The target was a cupin type-2 domain-containing protein.

Target sequence: MKGFVTDIEKQTLENDNFRKVLYTSEHNQLVLMSLLPKEEIGLETHADNDQFFRFEKGEGKCLIDGNECELKDGVAVIVPAGAEHNIINTSETEPLKLYTLYSPPHHKDGLVRKTKEEAEADSPEFDGETTE

Starting nanobody, numbered sequentially along the chain: QVQLQESGGGLVQAGGSLRLSCAVSGSISNIFSTGWYRQAPGKQREFVASILSSGITIYRDSVKGRFTISRDNAKNTVYLQMNSLKPEDTAVYYCNANLRRGSGYYQTLQYWGQGTQVTVSS

All the structures and binding outcomes here came from computer prediction, and none was measured.

We begin with a mutant that combined S33Y and L52V. In the starting nanobody, S33 in CDR1 made a hydrogen bond to the target's E68, and L52 in CDR2 rested against the target's T90. Computed binding went down sharply, and the starting design remained the parent sequence. The mutant could not be placed on the target with confidence, so it offered no new contacts to inspect. Tyrosine may have been too bulky for the serine's space, or valine too short to reach T90, but the two effects could not be separated.

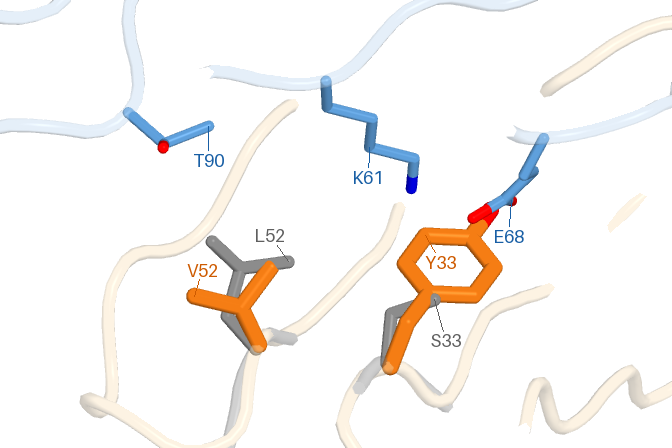
L52V and S33Y laid onto the earlier design's pose near K61, E68 and T90, with old side chains in gray, new ones in orange and target residues in blue. These views use one predicted model apiece and draw its polar contacts as dashes; the text follows the consensus of the predictions, so the two can differ.

The next mutant carried L52H alone, replacing the leucine beside the target's T90 with a polar, aromatic ring. Computed binding went up, and this became the parent sequence. The histidine still lay against T90. Around it, the binder's F32 gained contact with the target's C69, and its I56 with K38 and T90, although framework residue Y37 lost a hydrogen bond to E68. Since position 52 kept the same partner, the benefit may have come from a better seating of the neighbouring loops.

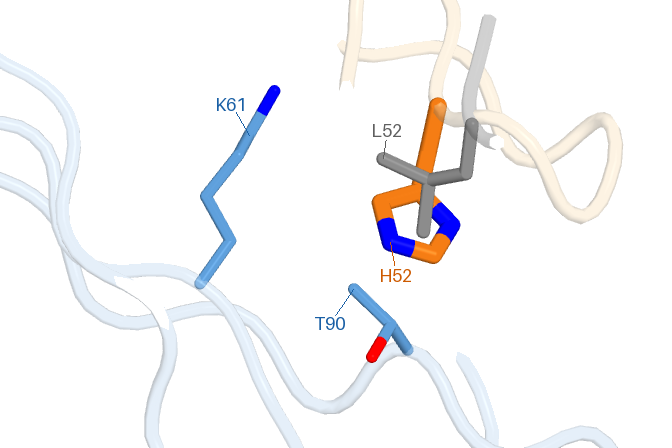
L52H, shown with target residues K61 and T90.

Over in CDR3, Q107N shortened a glutamine that leaned on the target's C69. It kept the amide and removed just one methylene group. Computed binding fell steeply, and the substitution was dropped. The asparagine made no lasting contact with the target, and the binder's Y106 and T108 lost their backbone hydrogen bonds to E70 and E68. Bonds like these pair two chains much as strands pair in a sheet. The shorter side chain probably unsettled that pairing, and new hydrogen bonds from the binder's S33 and Y37 did not compensate.

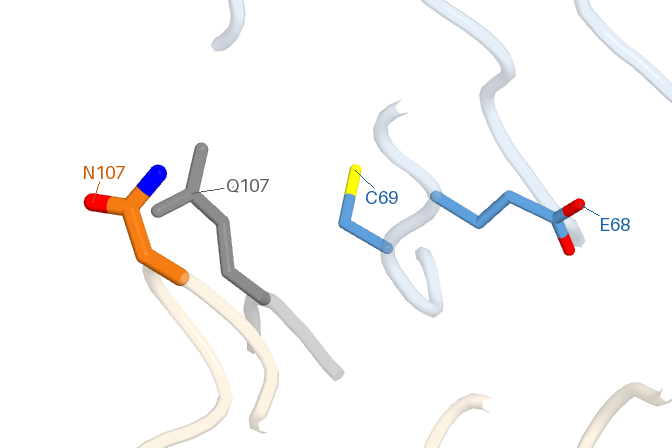
Q107N, shown with target residues E68 and C69.

Then came S50E together with R100Y. In the starting complex, S50 in CDR2 had hydrogen-bonded to the target's K61, while R100 in CDR3 had formed a salt bridge with E70. The result was a large drop in computed binding, so neither was kept. No reliable arrangement of the complex emerged. Tyrosine could not supply the arginine's positive charge, and glutamate, though complementary to K61, may have come too near the acidic E68. Either could have been responsible.

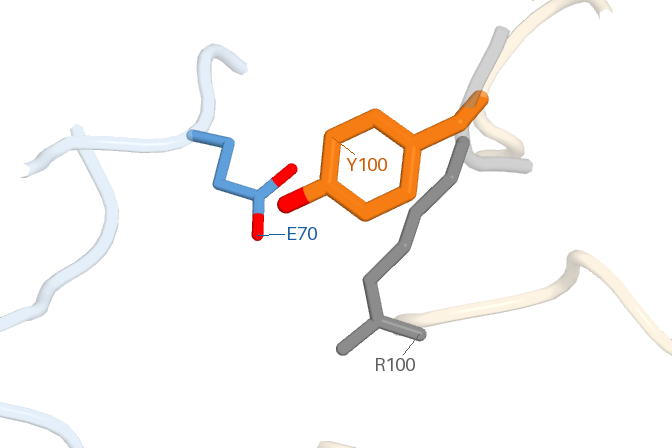
R100Y laid onto the earlier design's pose, beside target residue E70.

With H52T, we returned to the CDR2 histidine that rested on the target's T90. Computed binding went down, and the parent sequence kept its histidine. Threonine only grazed T90. The binder's F32 lost its contact with C69, and I58 and T108 lost contacts with E40 and E68, despite some gains elsewhere. Threonine is polar too, so polarity alone was evidently not enough. The size and shape of the ring probably mattered.

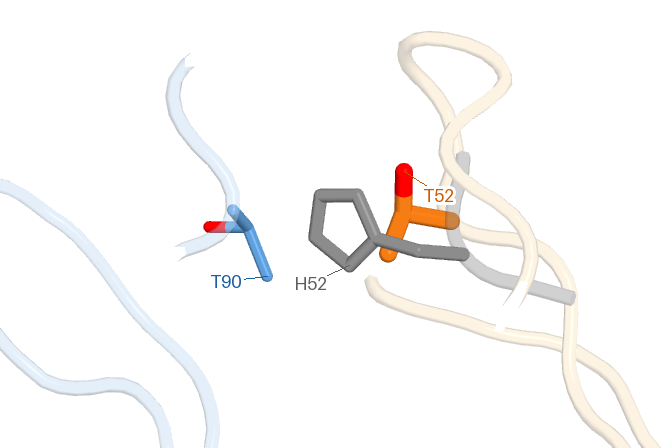
H52T, shown with target residue T90.

Two positions along the same loop, S54D put a negative charge on a serine that only brushed the target's T90 and E92. This mutant raised computed binding and took over as the parent sequence. The aspartate formed a salt bridge with the target's K61. Nearby contacts were reshuffled: the binder's S50 gave up its hydrogen bond to K61, S33 traded its hydrogen bond to E68 for a simple contact, and F32 and Y37 engaged E68. A side chain that had done little now had an oppositely charged partner, which was the likely source of the gain.

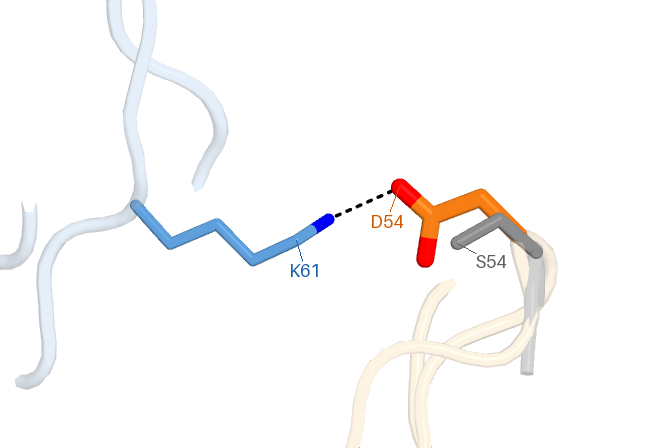
S54D beside target residue K61, with the old binder laid onto the new pose.

The following mutant paired D54N with T108V. The binder's D54 held the salt bridge to K61, and T108 in CDR3 hydrogen-bonded to the backbone of the target's E68. Down went computed binding, by a wide margin, and both substitutions were discarded. The prediction gave no dependable pose. Each substitution roughly preserved shape while removing a chemical feature, the charge in one case and the hydroxyl in the other. That suggested shape alone was insufficient at one or both sites.

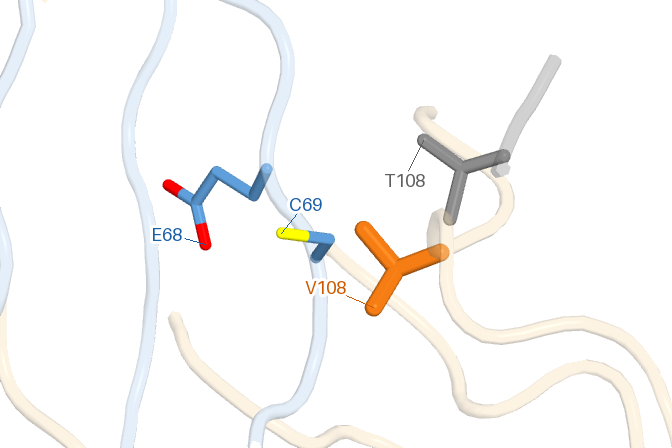
T108V, shown with target residues E68 and C69.

Another pair, S33T and D54E, kept the functional groups and added a carbon to each side chain. At this stage the binder's S33 sat against the target's E68, and D54 was paired with K61. Computed binding dropped heavily, leaving the parent sequence unchanged. Again the mutant's position on the target was uncertain. Crowding from the extra methyl group or a misplaced carboxylate were both plausible, but this mutant could not distinguish between them.

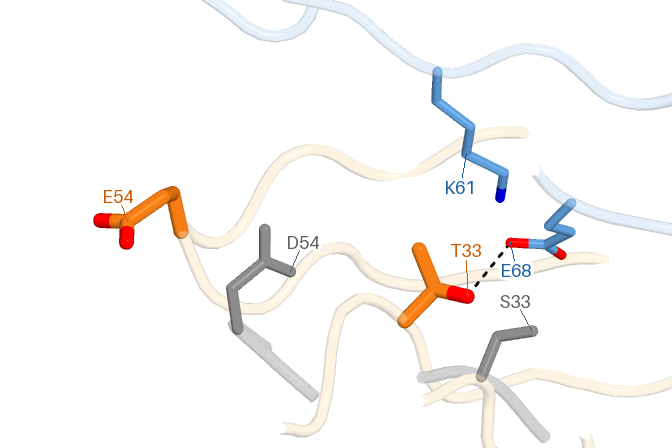
S33T and D54E, shown with target residues K61 and E68.

N98R changed a CDR3 asparagine that hydrogen-bonded to the backbone of the target's G66 and E68 and nestled against N67 and E68. Computed binding went far down, and the asparagine stayed. No trustworthy complex was predicted. A positive charge might seem attractive near the target's D65 and E68, but the asparagine had been working at close range with the main chain. Arginine was probably too long to fit there and make the same bonds.

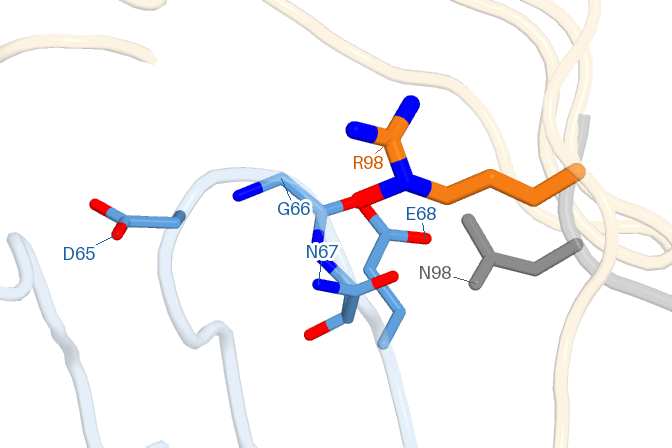
N98R, shown with target residues D65, G66, N67 and E68.

D54E was then tested by itself, lengthening the aspartate that bridged to the target's K61. Even alone, it sent computed binding sharply down, and it was not retained. The binder shifted its pose, and the glutamate ended up near the target's E59, a like charge, with the K61 salt bridge gone. The binder's F32 and S33 also lost their packing against E68, though S33 regained a hydrogen bond to it. So position 54 appeared to need the right reach as well as the right charge. This substitution could also have accounted for the earlier result with S33T.

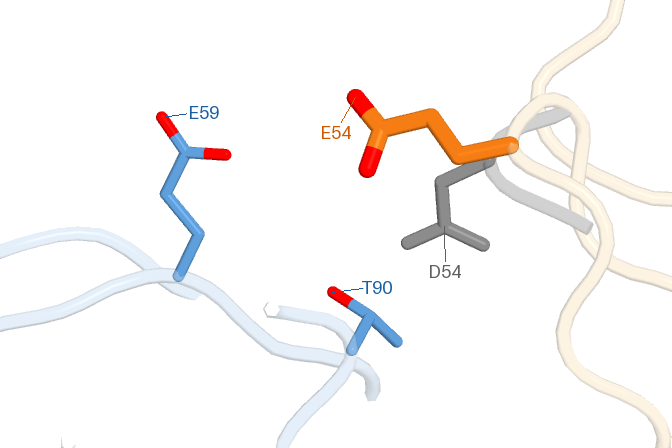
D54E near target residues E59 and T90, with the old binder laid onto the new pose.

Next, F32Y was combined with G102S. The CDR1 phenylalanine lay along the target's E68, C69 and E70, whereas G102 in CDR3 had no regular contact with the target. Computed binding rose, and both substitutions passed into the parent sequence. The tyrosine kept the ring's contacts and added hydrogen bonds to K61 and the backbone of E70, while S102 remained out of contact. The new hydroxyl was the more obvious explanation, but an effect of serine on the shape of CDR3 could not be excluded.

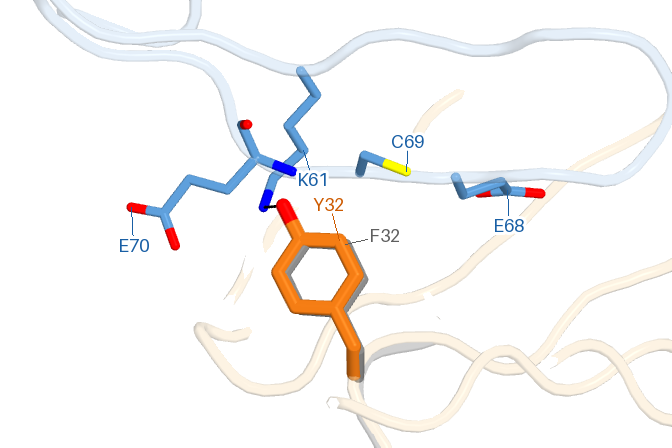
F32Y, shown with target residues K61, E68, C69 and E70.

Y106R replaced a CDR3 tyrosine that rested on the target's V75. This time computed binding went down, and the tyrosine was retained. The arginine no longer touched V75 and instead lay against the target's K72, bringing positive charges together. The target had many acidic residues, but this corner offered a valine and a lysine. An uncharged aromatic ring probably suited it better.

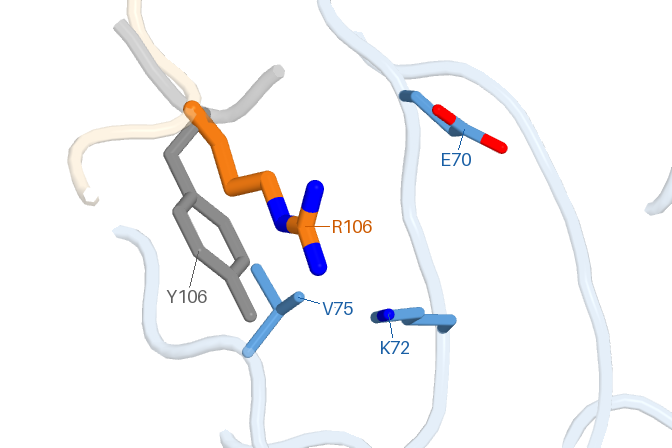
Y106R, shown with target residues E70, K72 and V75.

Y32F and H52L together restored two of the starting residues. In the parent sequence, Y32 lay along the target's E68 to E70 and hydrogen-bonded to K61 and the E70 backbone. H52 by now sat against K61 and E68 and hydrogen-bonded to both. A large fall in computed binding followed, and the reversions were set aside. The pose moved, with F32 touching K61 and E70 and L52 back at T90. Even the framework was affected, as Q44 and F47 lost contacts with the target's G82 and L43. Neither new side chain could form hydrogen bonds, which suggested that the polar network around K61 helped to position the whole nanobody, although the share of each residue remained unknown.

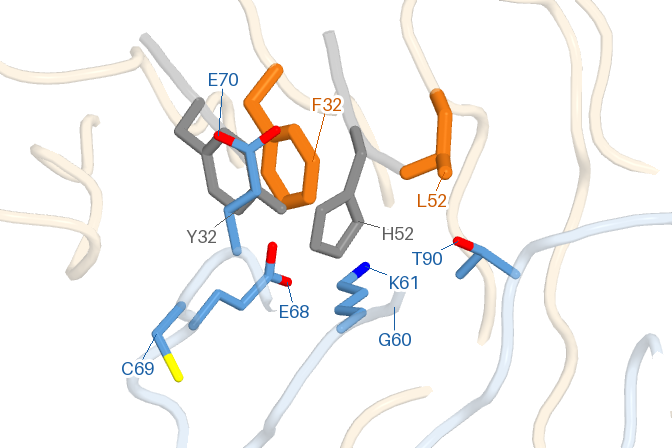
Y32F and H52L, shown with target residues G60, K61, E68, C69, E70 and T90.

In another mutant, Y32W and Y105W enlarged two aromatic side chains. The binder's Y32 had its contacts with the target's K61 and E68 to E70, while Y105 in CDR3 had no consistent partner. Computed binding declined steeply, so both tyrosines stayed. The model found no convincing placement for this mutant. Tryptophan at 32 lacked the hydroxyl and may have been too wide for the site, though the substitution at 105 could also have disturbed CDR3.

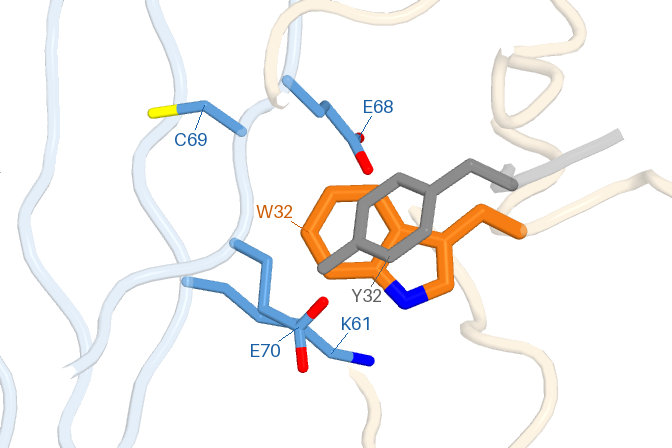
Y32W, shown with target residues K61, E68, C69 and E70.

N98Y put an aromatic ring in place of the CDR3 asparagine that touched the target's N67 and bonded to the backbone of G66 and E68. It lowered computed binding greatly and was not carried forward. As with arginine at this position, the pose was left unresolved. A charged and an uncharged replacement had now fared alike, which pointed to their bulk, or to the loss of the short amide, as the common cause.

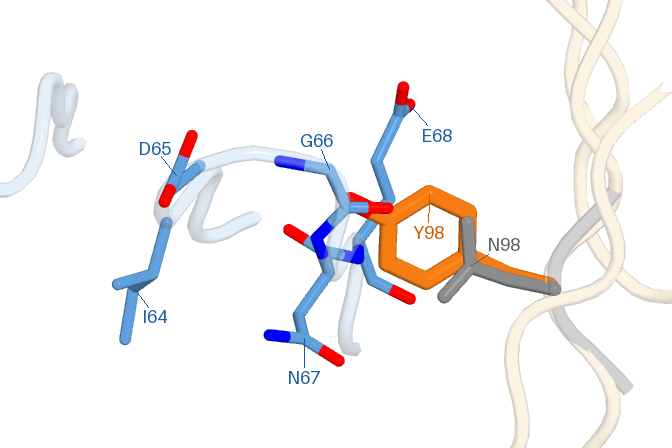
N98Y laid onto the earlier design's pose, near target residues I64, D65, G66, N67 and E68.

The best design overall therefore carried F32Y, L52H, S54D and G102S. Its computed binding was far above that of the starting nanobody, and its interface was predicted with confidence.

Final sequence: QVQLQESGGGLVQAGGSLRLSCAVSGSISNIYSTGWYRQAPGKQREFVASIHSDGITIYRDSVKGRFTISRDNAKNTVYLQMNSLKPEDTAVYYCNANLRRSSGYYQTLQYWGQGTQVTVSS

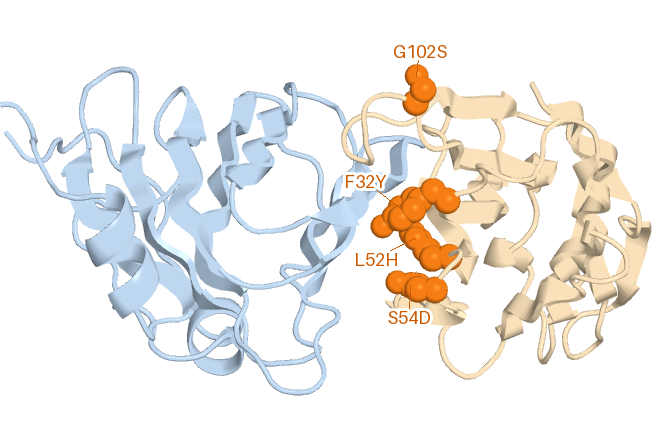
The whole final complex, with the target in pale blue, the binder in pale orange and the side chains that differ from the start as orange spheres.

So what did this target want from a binder? The predictions favored a close polar fit around its K61 and the stretch from G66 to E70. On the binder, that meant a hydrogen-bonding aromatic ring at 32, histidine at 52 and a short acid at 54, with Y32, H52 and D54 all meeting K61. In CDR3 they favored a compact amide at 98 against the target's backbone, an uncharged ring at 106 beside V75, and glutamine over asparagine at 107. The small hydroxyl side chains at 33, 50 and 108 stayed at the interface, but were only ever changed alongside other substitutions. Hydrophobic support came from the binder's F47 and I58, which covered the target's L43, L63 and I88 and were never varied.

The predictions argued against bulky residues at 98, a small one at 52, a longer acid at 54 that strayed toward the target's E59, and a positive charge at 106 next to its K72. Above all, they favored side chains of the right length, since one methylene group more or less was enough to bring computed binding sharply down.